Designing an antibody against a Roadblock/LAMTOR2 domain protein

How does an antibody grip a surface crowded with negative charge? This site, on a Roadblock/LAMTOR2 domain-containing protein from Natrialbaceae, mixes aspartates and glutamates with exposed backbone and a few nonpolar side chains. Burying such groups strips away their water, a cost that new contacts must repay.

Target: MTDPDSTYGEVVAYARDDLGDDLRAVDYFDSTEYASLYIRDDVAGLYTESEFERMSVERMSNLLNVSFFEGIYDVGDFQYSVRRFDEALLIFIPVSDSSGLVISTEVDLSTSIVRFAEECFDLAQAATE

Starting antibody Fv: VH: EVQLVESGGGLVQPGGSLRLSCAASGLTVSSYNMRWVRQAPGKGLEWVSLIIPGGNTDYADSVKGRFIISRHNSKNILYLQMNSLRAEDTAVYFCARSNMAVGADVWGQGTAVTVSA VL: DIQLTQSPSFLSASVGDRVTITCRASQGIDDYLAWYQQKPGRAPKLLIYAASNLFSGVPSRFSGSGSGTVFTLTISSLQPEDFATYYCQQTYDTPTTFGQGTKLEIK

Antibody residues are marked heavy or light and numbered sequentially along each chain; unmarked residues belong to the target. Every structure here, and every verdict on binding, comes from computation rather than measurement. The starting design is our initial lead.

1. Heavy G54, in CDR-H2, grazes I39 and A44, while light T94, in CDR-L3, grazes E49. Is heavy G54->M/light T94->N expected to enhance or reduce affinity? It is expected to reduce it sharply, and no reliable complex emerges. Methionine may need more room than the glycine site offers, though either change could be responsible.

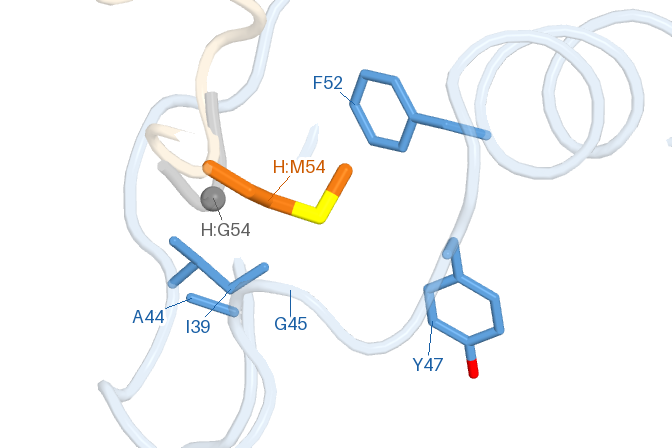
Heavy G54->M near I39, A44 and F52, with the old side chain gray, the new one orange and target residues blue. Dashes in these pictures mark polar contacts in a single prediction; only those that persist from model to model count as bonds in the text.

2. Heavy V102, in CDR-H3, rests against T32. Is the heavy V102->A variant predicted to bind worse than the current lead? Yes, much worse. Losing two methyl groups might loosen the loop's fit in this setting, but without a dependable structure that remains a guess.

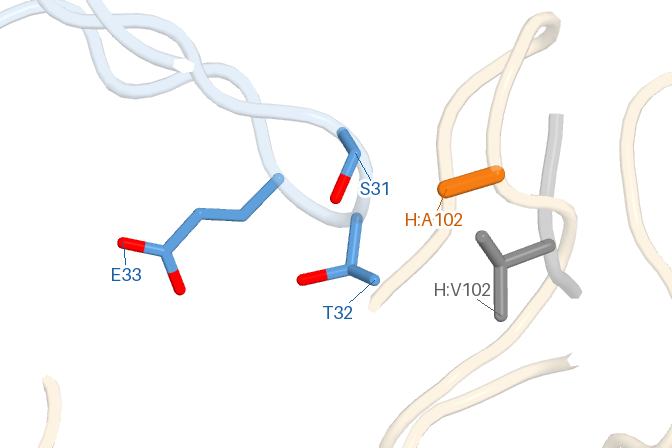
Heavy V102->A near S31, T32 and E33.

3. Heavy S31, in CDR-H1, hydrogen-bonds to D5 and the S36 backbone, and heavy N56, in CDR-H2, to the Y47 backbone. In what direction, if any, would heavy S31->K/N56->G move predicted binding? Steeply downward, with no convincing placement on the target. Both side chains that bond to target backbone are replaced, and lysine's charge apparently cannot compensate.

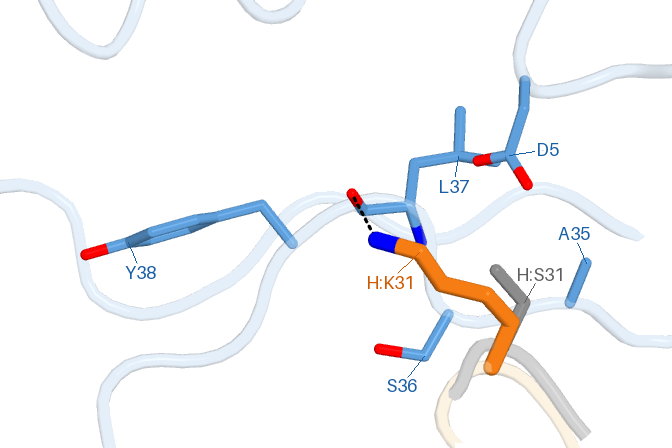
Heavy S31->K near D5, A35 and S36.

4. In CDR-H1, heavy L27 brushes D3 and heavy R35 forms a salt bridge with E49. Should heavy L27->Y/R35->H raise or lower computed affinity? It lowers it greatly, leaving the binding position uncertain. Histidine is shorter than arginine and mostly neutral, so it probably cannot keep the bridge, although the tyrosine may also matter.

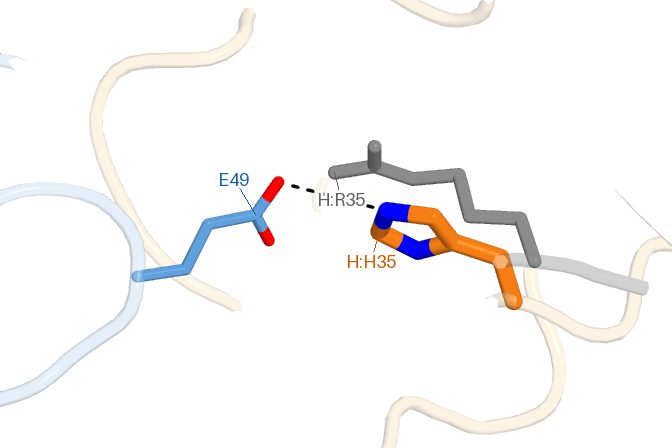
Heavy R35->H near E49.

5. Heavy L27 only skims D3, whereas heavy N99, in CDR-H3, hydrogen-bonds to the T32 backbone. Is heavy L27->H/N99->I a worse binder than the current lead in the model? Yes, by a wide margin, and no trustworthy complex forms. Isoleucine's side chain cannot hydrogen-bond, which is one plausible cause; losing the leucine is another.

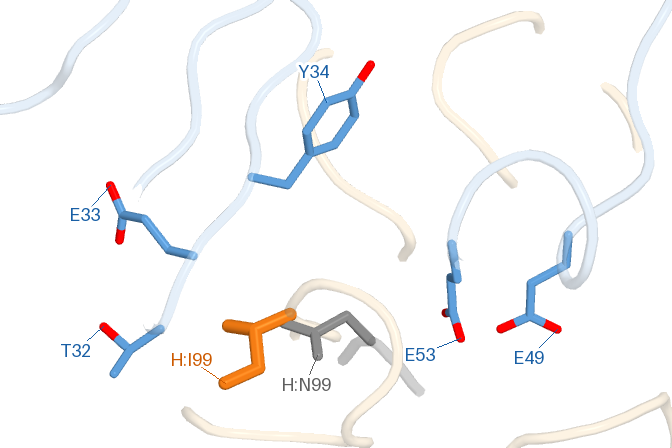
Heavy N99->I near T32, E33 and Y34.

6. Heavy D105, in CDR-H3, lies close to E33, which is also negative. Which way, if at all, would heavy D105->S shift predicted binding? Strongly upward, and this becomes the current lead. The serine hydrogen-bonds to E33, and heavy R97, already its salt-bridge partner, now lies snugly against it too. Trading repulsion for a hydrogen bond likely explains the gain.

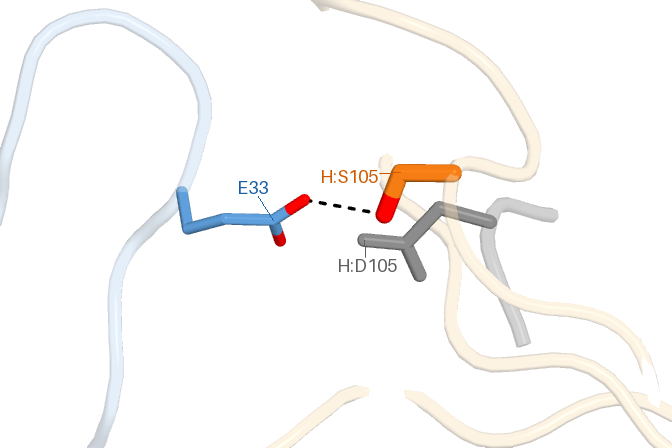
Heavy D105->S beside E33.

7. Heavy L50, in CDR-H2, presses against E49, which light T94 just reaches. Is heavy L50->N/light T94->R expected to strengthen or weaken binding? It is expected to strengthen it, and both changes are kept. Heavy N50 hydrogen-bonds to E49, while light R94 only brushes S50. Heavy M100 shifts from E49 to V57, and heavy D58 comes near the like-charged E49. An amide probably suits the carboxylate better than leucine does, but the arginine may share the credit.

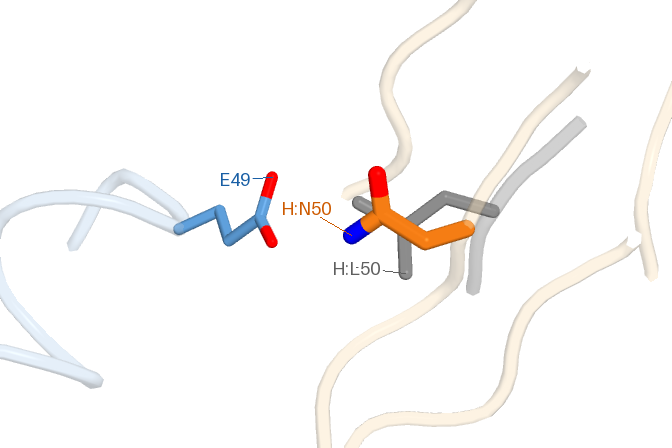
Heavy L50->N beside E49.

8. Heavy S98, in CDR-H3, makes slight contact with E53, as does light Y92, in CDR-L3, with R54. Is heavy S98->G/light Y92->M predicted to bind worse than the current lead? Yes, worse. Neither new residue holds a lasting contact, heavy N99 loses a hydrogen bond it has been making to E33, and heavy M100 leaves V57. Glycine may make the loop too flexible, though the light change could contribute.

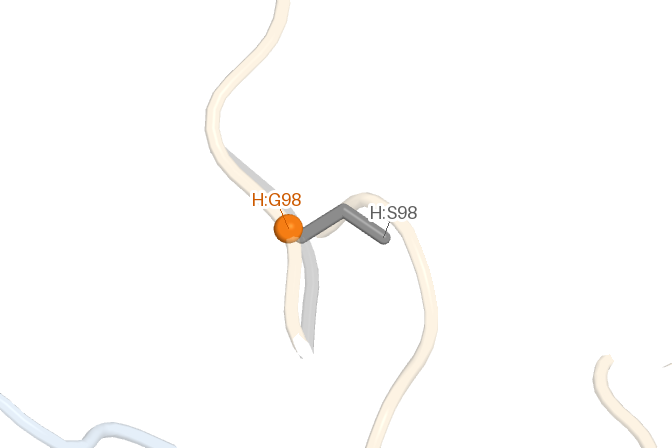
Heavy S98->G, with no target residue close enough to be drawn.

9. Heavy N33, in CDR-H1, now hydrogen-bonds to E49 and E53, and heavy V102 still meets T32. Where would heavy N33->S/V102->A take computed binding? Upward, so the pair joins the current lead. Heavy S33 keeps the E53 bond and heavy A102 still reaches T32. Heavy R35 switches its bridge from E49 to E53, heavy N50 and D58 close in on E49, and heavy N99 loses its bond to E33. The smaller serine may allow this rearrangement. The same alanine fared badly in step 2, so its effect seems to depend on the other changes present.

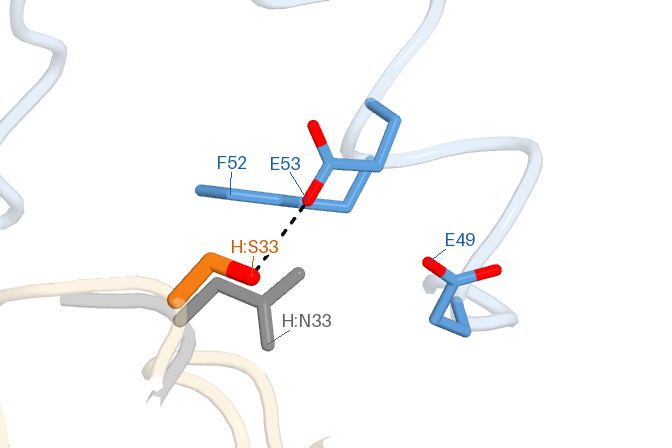
Heavy N33->S near E49, F52 and E53.

10. Heavy G54 grazes A44, and light Y49, a framework residue, sits against T32. Is heavy G54->N/light Y49->F expected to enhance or reduce affinity? Expect a large reduction. Yet heavy N54 bonds to the A44 and Y47 backbones and touches F52, light F49 keeps T32, and light R94 bridges to E49. Meanwhile heavy M100 and light Y32 lose V57, and heavy N50 fits less closely against E49. As in step 1, a side chain at heavy 54 may displace the antibody, but neither step isolates it.

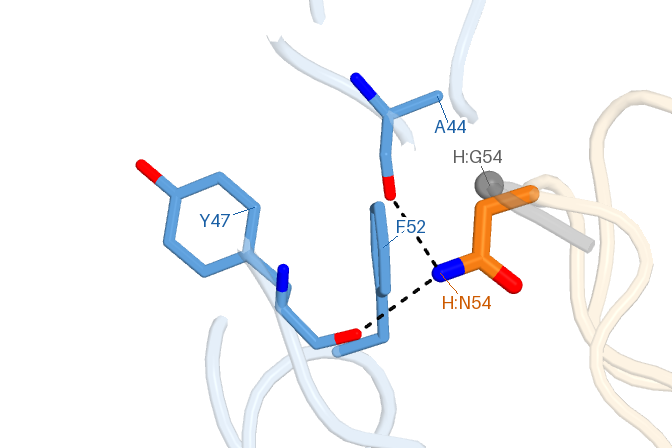
Heavy G54->N near A44, Y47 and F52.

11. Heavy Y32, in CDR-H1, lies across Y34 and A35. Does the model rate heavy Y32->L a worse binder than the current lead? Yes, far worse, and it finds no credible arrangement. Leucine is nonpolar but lacks the flat ring and hydroxyl, suggesting that this strand needs tyrosine's particular shape or chemistry.

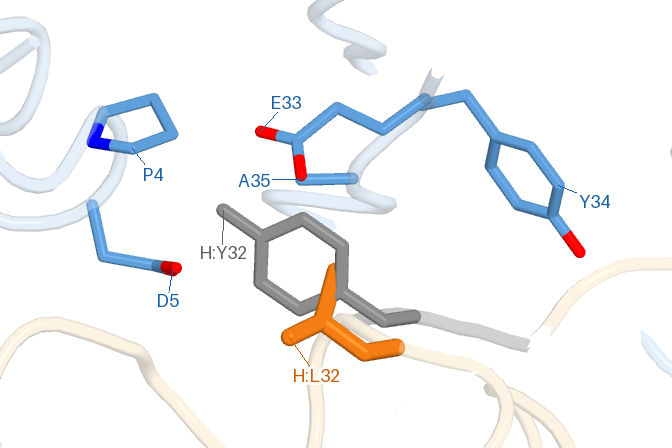
Heavy Y32->L near Y34 and A35.

12. Light Y32, in CDR-L1, contacts V57, and light F55, in CDR-L2, contacts T32. In what direction, if any, would light Y32->F/F55->M move predicted binding? A long way downward. Both contacts survive and heavy N99 settles against T32, but heavy M100 loses V57 and heavy A101 loses M60. The light residues may help position CDR-H3, though the contacts hardly explain so large a drop.

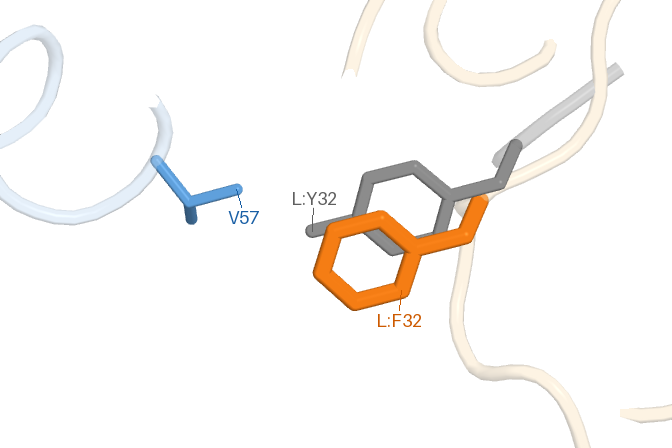
Light Y32->F beside V57.

13. Heavy S31 bonds to D5 and S36, and heavy R97, at the base of CDR-H3, bridges to E33. Should heavy S31->Q/R97->H raise or lower modelled affinity? It lowers it severely, and no reliable structure results. Glutamine, like the earlier lysine, may be too long to replace serine, and histidine probably forfeits the salt bridge.

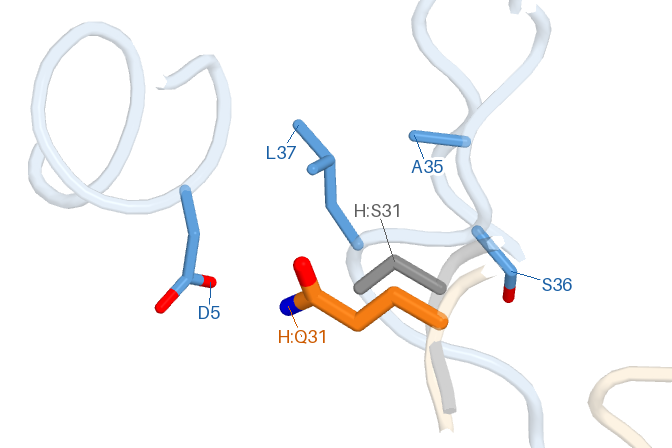
Heavy S31->Q near D5, A35 and S36.

14. Heavy Y32 covers Y34 and A35, and heavy N99 bonds to the T32 backbone. Is heavy Y32->R/N99->S predicted to bind worse than the current lead? Yes, much worse. Heavy R32 forms salt bridges with D3, D5 and E33, and heavy S99 keeps the backbone bond. However, the Y34 contact goes, heavy S31 loses one bond to S36, and heavy S33 and R35 release E53. Together with step 11, this suggests that added charge cannot replace the ring's fit.

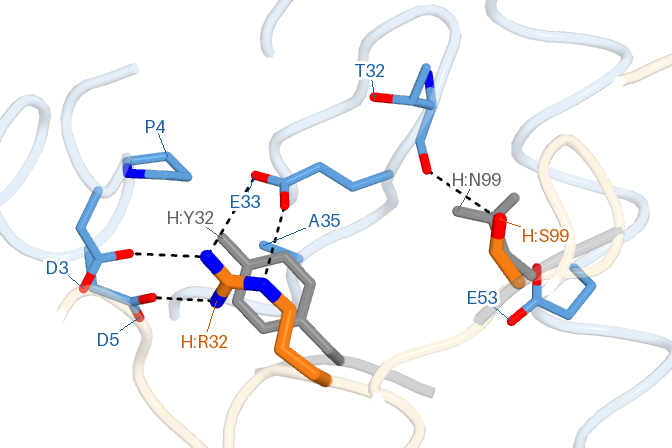
Heavy Y32->R/N99->S near D3, D5, T32, E33 and A35.

15. Heavy S33 bonds to E53, and heavy P53, in CDR-H2, nestles against S36 and F52. Which way, if at all, would heavy S33->N/P53->K shift computed binding? Sharply downward, with no dependable complex. Earlier leads tolerated asparagine at heavy 33, so suspicion falls on the long, charged lysine replacing a compact, rigid proline.

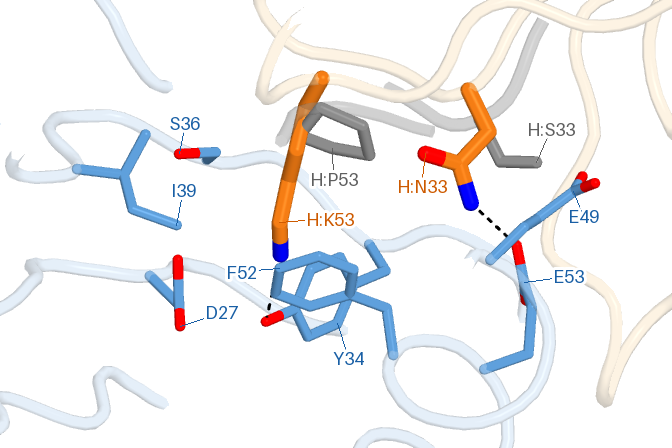
Heavy S33->N/P53->K near S36, E49, F52 and E53.

The best design is the lead from step 9, carrying heavy N33->S/L50->N/V102->A/D105->S and light T94->R. It is predicted to bind far better than the start, with a confidently modelled interface.

Its sequence: VH: EVQLVESGGGLVQPGGSLRLSCAASGLTVSSYSMRWVRQAPGKGLEWVSNIIPGGNTDYADSVKGRFIISRHNSKNILYLQMNSLRAEDTAVYFCARSNMAAGASVWGQGTAVTVSA VL: DIQLTQSPSFLSASVGDRVTITCRASQGIDDYLAWYQQKPGRAPKLLIYAASNLFSGVPSRFSGSGSGTVFTLTISSLQPEDFATYYCQQTYDRPTTFGQGTKLEIK

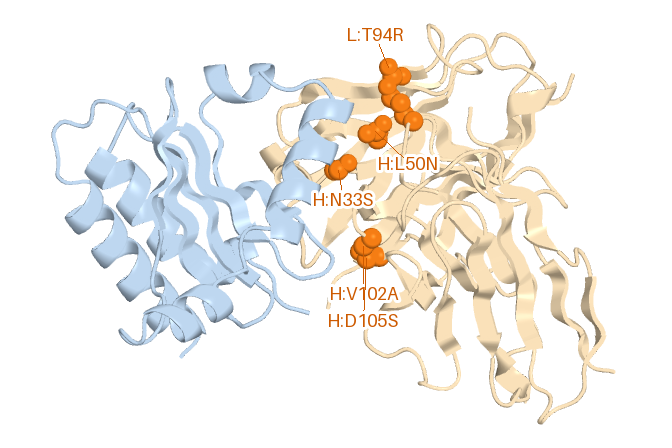
The whole final complex, with the target pale blue, the antibody pale orange and the side chains that differ from the start as orange spheres.

What does this target want? The predictions favor well-placed partners for its glutamates: heavy R97 and a neutral S105 at E33, heavy S33 and R35 at E53, and a polar heavy N50 at E49. They favor keeping the compact heavy S31 at D5 and S36, and heavy N56 and N99 for bonds to target backbone. The close packing comes from the heavy Y32 ring on Y34 and A35, heavy I52 and P53 at F52, heavy M100 and light Y32 at V57, and heavy A102 with light Y49 and F55 at T32.

The clearest things to avoid are an acid at heavy 105 and the loss of tyrosine at heavy 32. Evidence from paired changes also argues against longer side chains at heavy 31, 53 and 54, and against histidine in place of heavy R35 or R97. Acidic as the site is, the predictions do not reward extra positive charge that disturbs the fit.